The binder, a nanobody, covered a surface of a bacterial N-acetyltransferase where a strand phenylalanine and the end of a helix lay among loops carrying aspartates, glycines, tyrosines and a lysine. All structures and binding outcomes described here came from computation, not measurement.

Target sequence: MSLKYDSDLARVDWRRLSDIFALVGWGYRFPSDIEASFGKSSFVRFAYSDGVLVGFGRTVDDGKYYASIVDLIVHPEFQGKGIGSSILAYLKDALDGYIFTTLTTAVGKGSFYEQQGWKKQTTGYIWPRSAQQEKNNT

Starting nanobody: QVQLVESGGGLVRTGGSLRLSCAASGSSLDVGYMKWYRQAPGLQREWIATINFTGFTAYASSVEGRFTGSRENEETVYLYLNNLEPEDTAVYYCEVFNSSTRRSYWGQGTQVTVSS

The two are predicted to dock like this:
């Protein structure tokens, strides 16, 4: 297995990203909508295994003050290989100097972030969009 | 108003090097990031580098290892172009993002021509 990381948007297989979103249970997103959202991020990171996209993440940020790390996903068959932590570290380093950087974990994934020095935020609030989202985050 | 001036382009042989600069000026400037793009004749504009306000850099794969961005100060960045190839021939543009207004500004571009 040959892992390669880059931040190049020009050659991304956006249909494959759409398939990965669906595979991990995040629902269908049009490839063009995914491409547009990644294009708005100040920083993005992609992981390729033998030339095939297997992981990704991006920032939602204002360029200087506040940021979140979102869409941090590794294809299930490639999890447990340090890919997620490599992408997370890259994005965290790119956001160094911002006043405030946050993220929201999937249920039960907090230890992944805590092991990398992230702290659970006790002052976060959510405006839930569904009963399931409220149950998972409150 | 925010104004942006690119400079440092020119004619260079294959394998040569250039330093481009991008200088932003104006009142109420709150620089978030500065980005470099290029556009070859007949092609779409291509992102090549980002330099954020702390000096962190990101690169397109086509230039990584050959081009280096750096921040001189809040308003000025450089792009060092090394080991240039004819495929690098393009007009190079800089974008500055003003974080307080959430607006981008562009320069007029500087021509880089790489001869074989």

Residues were numbered sequentially along each chain, not by an antibody scheme. In the starting model, the binder's CDR2 lay across target Phe43 and the stretch from Tyr90 to Tyr98, while CDR1 and CDR3 met the target loop from Asp62 to Tyr65. A script made each candidate by placing substitutions in the best binder so far, called the reference.

The first candidate carried Ser99Tyr, replacing a CDR3 serine that hydrogen-bonded to the backbone of target Asp62 and rested against Lys64 and Tyr65. The change was computed to be strongly unfavorable. No reliable bound arrangement emerged, perhaps because a ring could not fit where the small hydroxyl had approached the backbone.

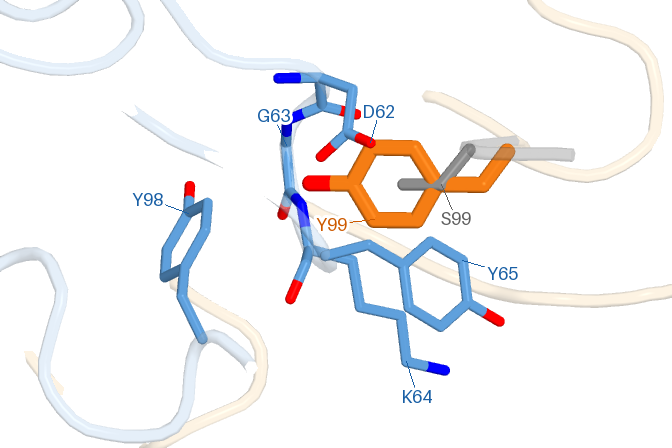
Ser99Tyr overlaid on the reference pose, with the old side chain gray, the new one orange, and target Asp62 to Tyr65 and Tyr98 blue. The close-ups each come from a single predicted structure, whose polar contacts are dashed; the text counts only contacts that most of the models share.

Phe53Asn removed a CDR2 ring that lay against target Lys64, Gly97 and Tyr98. This was expected to hurt badly, and the binder could not be placed with confidence. A short polar amide probably could not replace the broad nonpolar face that had covered those residues.

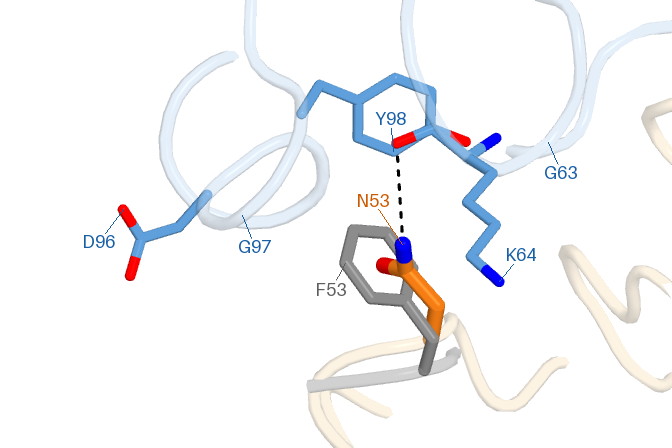
Phe53Asn beside target Lys64, Gly97 and Tyr98.

Tyr33Leu, Phe56Leu and Ser99Gln came together. Binder Tyr33 had grazed target Ser42 and Gly63, Phe56 had nestled among target Phe43, Tyr90, Asp93 and Ala94, and Ser99 had bonded to target Asp62. The set was computed to be highly unfavorable and gave no dependable pose. Lost aromatic surface or a longer chain at position 99 could have been responsible.

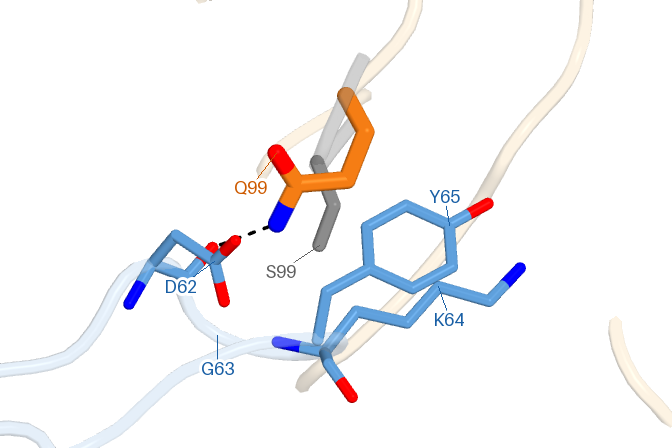
Ser99Gln at the target loop from Asp62 to Tyr65.

Another candidate combined Asp30Phe, Phe53Tyr and Thr57Arg. Binder Asp30 had formed a salt bridge with target Lys64 and a hydrogen bond with Tyr65; Phe53 had leaned on the same lysine, and Thr57 had just reached target Tyr90. These substitutions were expected to hurt greatly. The new contacts were uncertain, although phenylalanine could not have kept the charge pair.

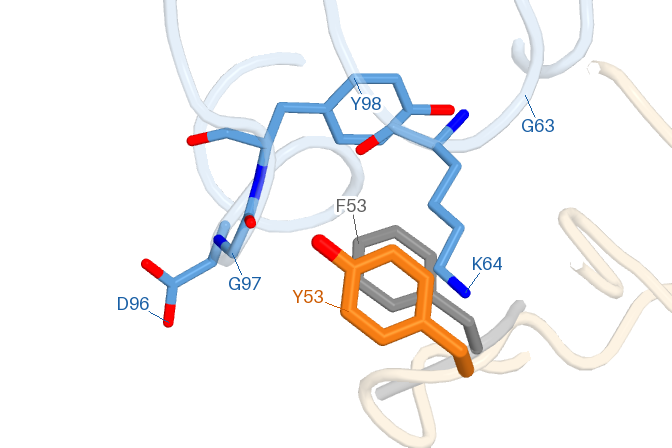
Phe53Tyr superimposed on the reference pose near target Lys64, Gly97 and Tyr98.

Gly32Pro, Thr50Tyr and Phe53Tyr altered a glycine that skimmed target Gly63 and Lys64, a threonine set against target Phe43, and the ring over target Gly97 and Tyr98. The computed effect was very unfavorable, with no settled binding mode. Proline restricts the backbone and tyrosine needs much more room than threonine, so either might have disturbed the fit.

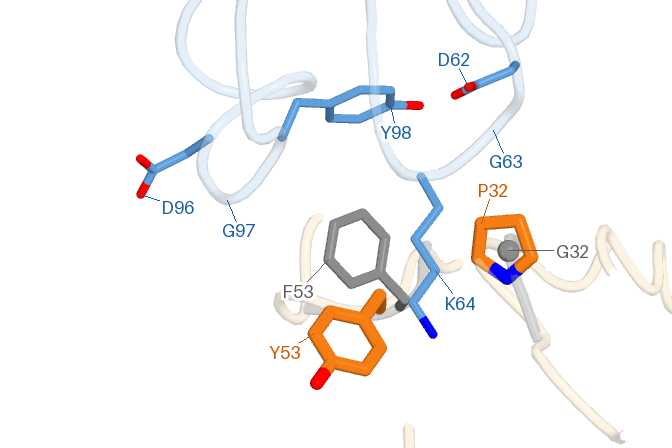
Phe53Tyr and Gly32Pro laid onto the reference pose, with target Asp62 to Lys64 and Asp96 to Tyr98.

Thr54Val, Phe97Trp and Asn98Asp followed. Binder Thr54 had lightly touched target Asp96 and Gly97, binder Phe97 had covered target Gly63, and binder Asn98 had lacked a consistent partner. The combination was computed to be unfavorable, and its pose was unresolved. A larger ring or an added negative charge near target Asp62 may have contributed, but neither was tested alone.

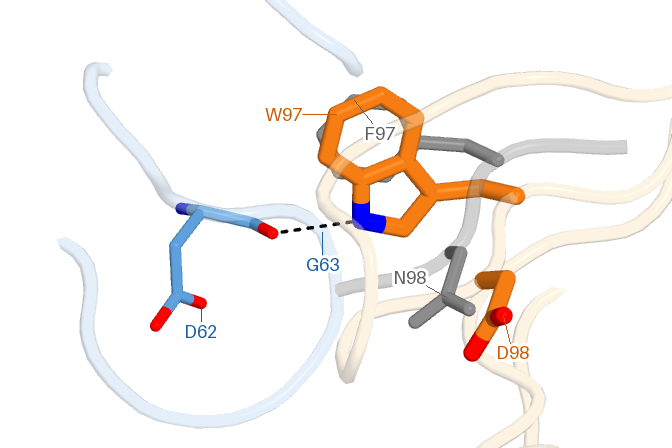
Phe97Trp and Asn98Asp with target Asp62 and Gly63.

Gly32Ser, Phe53Tyr and Phe56Tyr each introduced a hydroxyl: at the glycine bordering target Gly63, on the ring against target Tyr98, and on the ring between target Phe43 and the helix. Together they were expected to hurt severely. No trustworthy complex was obtained, which suggested that at least one site tolerated little extra bulk or polarity.

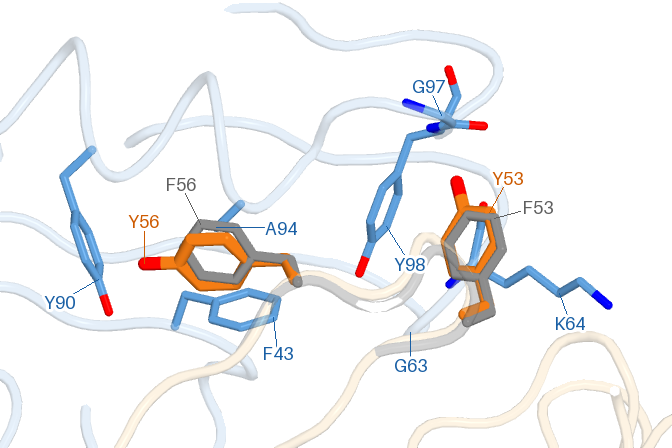
Phe53Tyr and Phe56Tyr overlaid on the reference pose among target Phe43, Lys64, Tyr90, Ala94 and Tyr98.

Asp30Asn, Ala58Val and Ser99Asn changed the salt-bridge partner of target Lys64, an alanine touching target Phe43, and the serine bonded to target Asp62. This candidate was computed to be strongly unfavorable and could not be positioned reliably. Asparagine keeps the shape of aspartate without its charge, a plausible cost at position 30, though crowding at the other sites was also possible.

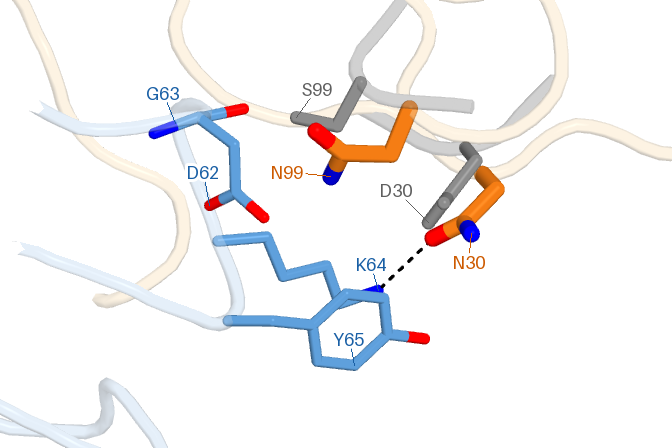
Ser99Asn and Asp30Asn around target Asp62, Gly63, Lys64 and Tyr65.

Val31Thr, Tyr33Met and Arg102Phe replaced residues in glancing contact with the target, the first at Lys64, the second at Ser42 and Gly63, and the third at Asp62. The trio was expected to hurt considerably and left the pose undetermined. Such light original contacts did not explain so large a loss.

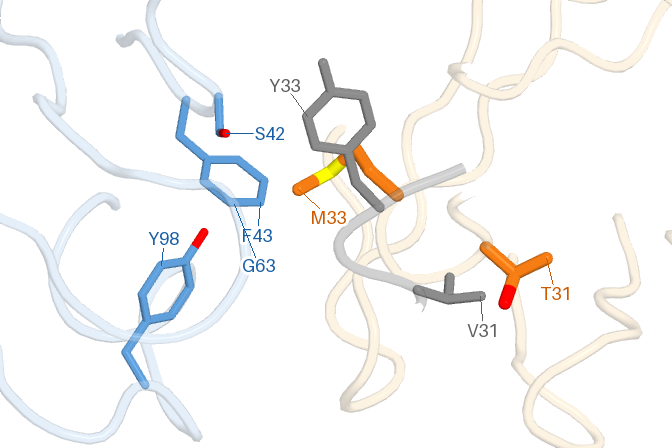
Tyr33Met and Val31Thr near target Ser42, Phe43, Gly63 and Tyr98.

Ser28Gly, Thr54Val and Arg102Leu were then made together. Binder Ser28 had had no lasting contact, Thr54 had brushed target Asp96 and Gly97, and Arg102 had scarcely met target Asp62. The result was computed to be strongly favorable, and all three substitutions passed into the new reference. Val54 now sat against target Asp96 and Gly97, and Leu102 against target Asp62, while Gly28 still had no steady partner and binder Ala58 lost its contact with target Phe43. Closer packing by the two aliphatic side chains was a likely explanation. No single substitution could take the credit, particularly as Thr54Val had also appeared in an unfavorable set.

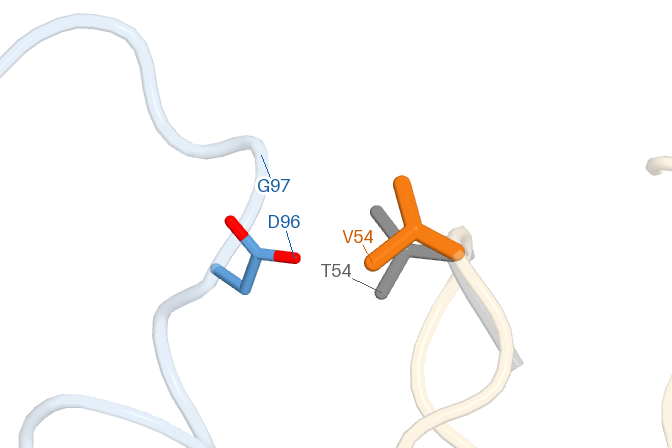
Thr54Val beside target Asp96 and Gly97.

On this reference, Asp30Leu alone replaced the carboxylate that paired with target Lys64 and hydrogen-bonded to Tyr65. It was expected to hurt substantially. Leucine still lay against both residues but made neither polar interaction. Binder Val31 gained a backbone hydrogen bond to target Lys64 and binder Trp47 gained contact with target Asp8, while Ser99 no longer rested on the lysine. Since leucine and aspartate have similar branching, the carboxylate's charge and hydrogen bonding appeared to matter more than filling the space.

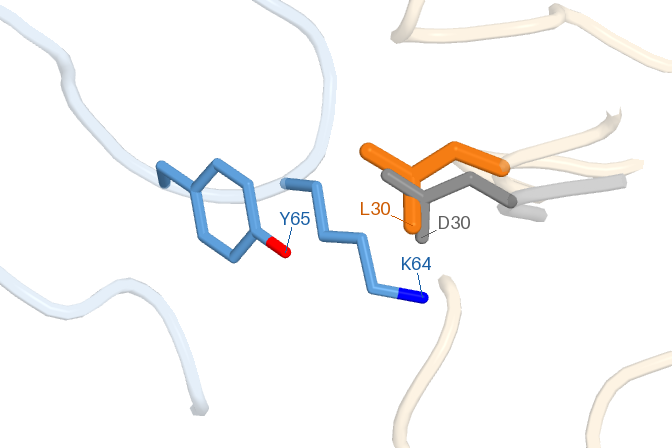
Asp30Leu facing target Lys64 and Tyr65.

Tyr33Glu exchanged a CDR1 ring, by now resting on target Ser42, for an acid. The substitution was computed to be unfavorable. Glutamate nevertheless hydrogen-bonded to target Ser42 and Tyr98 and pressed against Ser42, Phe43 and Gly63, and binder Ala58 and Ser99 regained contact with target Phe43 and Tyr65, respectively. The new carboxylate also lay close to target Asp61. Repulsion between the acids, along with the cost of stripping water from a charge, probably outweighed the added contacts.

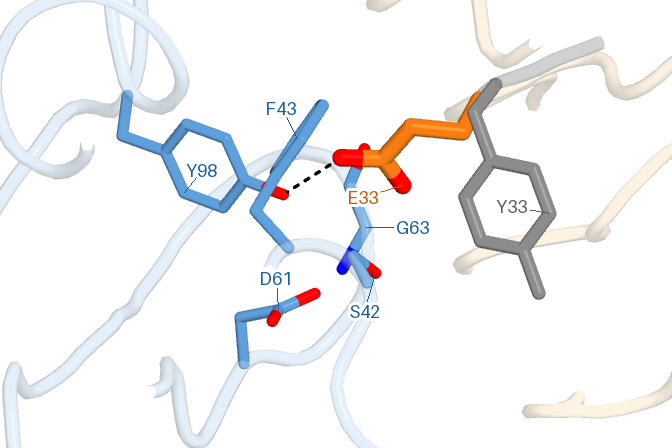
Tyr33Glu among target Ser42, Phe43, Asp61, Gly63 and Tyr98.

Thr57Val swapped a hydroxyl for a methyl group at a CDR2 position with no persistent target contact in the reference. It was expected to help, and the candidate became the reference. Valine made no steady contact either, but its neighbor Ala58 returned to target Phe43. The benefit may have been indirect, through the seating of this binder segment, although the contacts did not establish a cause.

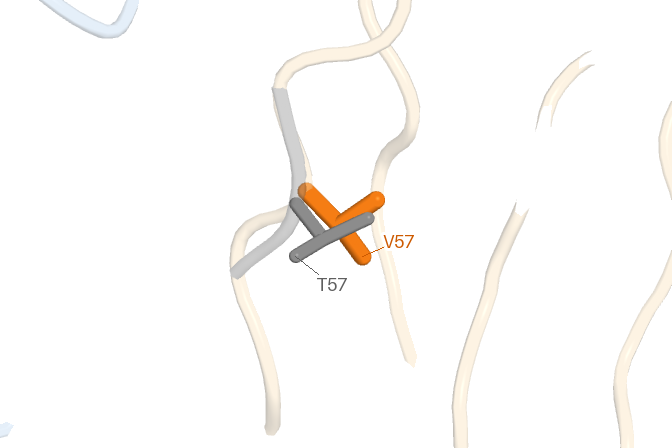
Thr57Val, with no target residue near enough to be drawn.

Ser99His put an imidazole in place of the serine that bonded to the backbone of target Asp62 and touched Lys64. The computed outcome was unfavorable. Histidine hydrogen-bonded to Asp62 and lay against Asp62, Lys64 and Tyr65, but binder Asp30 lost both its hydrogen bond and its packing with target Tyr65. The larger residue seemed to gain contacts at its neighbor's expense, in keeping with the poor predictions for every candidate that enlarged position 99.

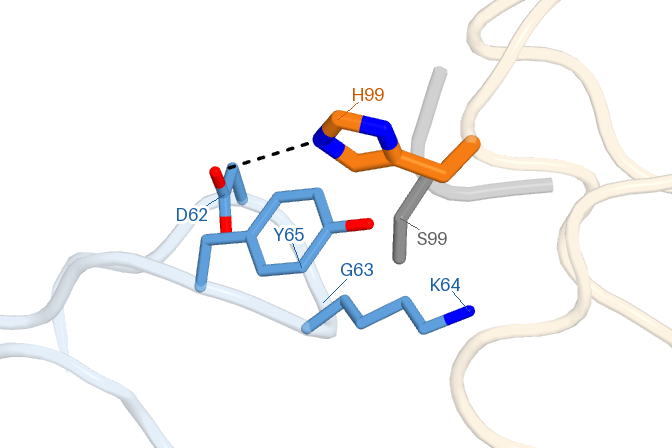
Ser99His against target Asp62, Gly63, Lys64 and Tyr65.

Val31Pro, Gly32Trp and Phe56Asp changed two CDR1 residues at the fringe of target Lys64, the glycine also bordering Gly63, and the ring seated among target Phe43, Tyr90, Asp93 and Ala94. They were expected to hurt greatly, and no credible pose was found. An acid would probably have been ill suited to a largely nonpolar site beside target Asp93, though the CDR1 substitutions could also have distorted their loop.

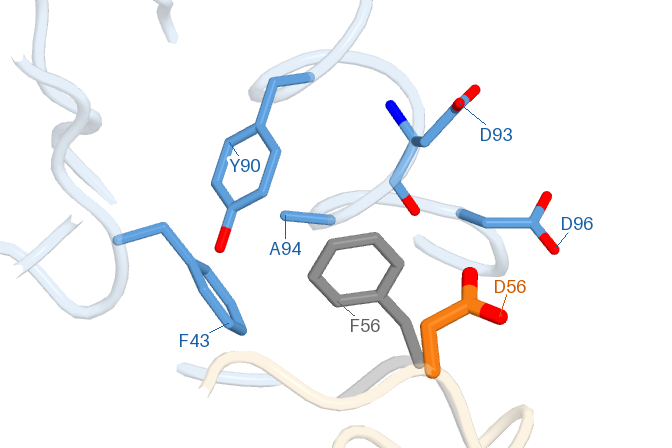
Phe56Asp laid onto the reference pose near target Phe43, Tyr90, Asp93, Ala94 and Asp96.

The best design overall carried Ser28Gly, Thr54Val, Thr57Val and Arg102Leu. It was computed to be far more favorable than the start, with a confidently modelled interface.

Final nanobody: QVQLVESGGGLVRTGGSLRLSCAASGSGLDVGYMKWYRQAPGLQREWIATINFVGFVAYASSVEGRFTGSRENEETVYLYLNNLEPEDTAVYYCEVFNSSTLRSYWGQGTQVTVSS

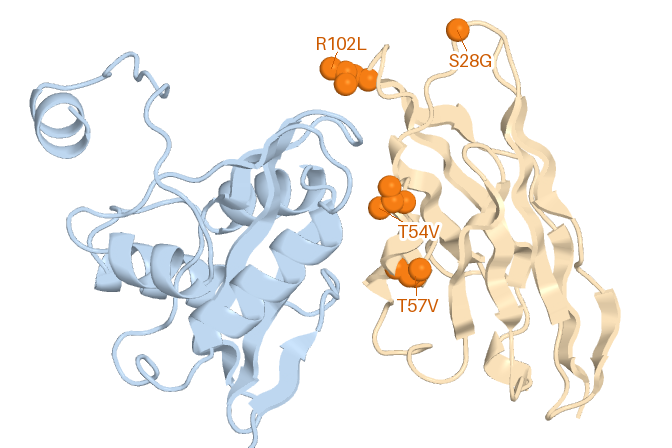
The whole final complex, with the target pale blue, the binder pale orange, and side chains that differ from the start as orange spheres.

The predictions favored a binder that kept phenylalanines at position 53, over target Lys64, Gly97 and Tyr98, and at position 56, between target Phe43 and the helix, although only the former was changed in isolation. At the target loop from Asp62 to Tyr65, they favored a carboxylate at binder position 30 and a small hydrogen-bonding serine at 99. Supporting contacts in the final model joined binder Thr50, Asn52 and Ala58 to target Phe43, binder Phe97 to target Asp62 and Gly63, and framework Ser61 and Glu74 to target Asp8 and Lys64, respectively.

Predicted gains came with modest aliphatic residues around this core: valine at 57, and valine at 54 with leucine at 102 in a set that included glycine at 28. The predictions argued against removing the charge at 30, enlarging 99, trading the ring at 53 for a small polar group, or placing an acid at 33 near target Asp61, even where the substitution brought additional contacts.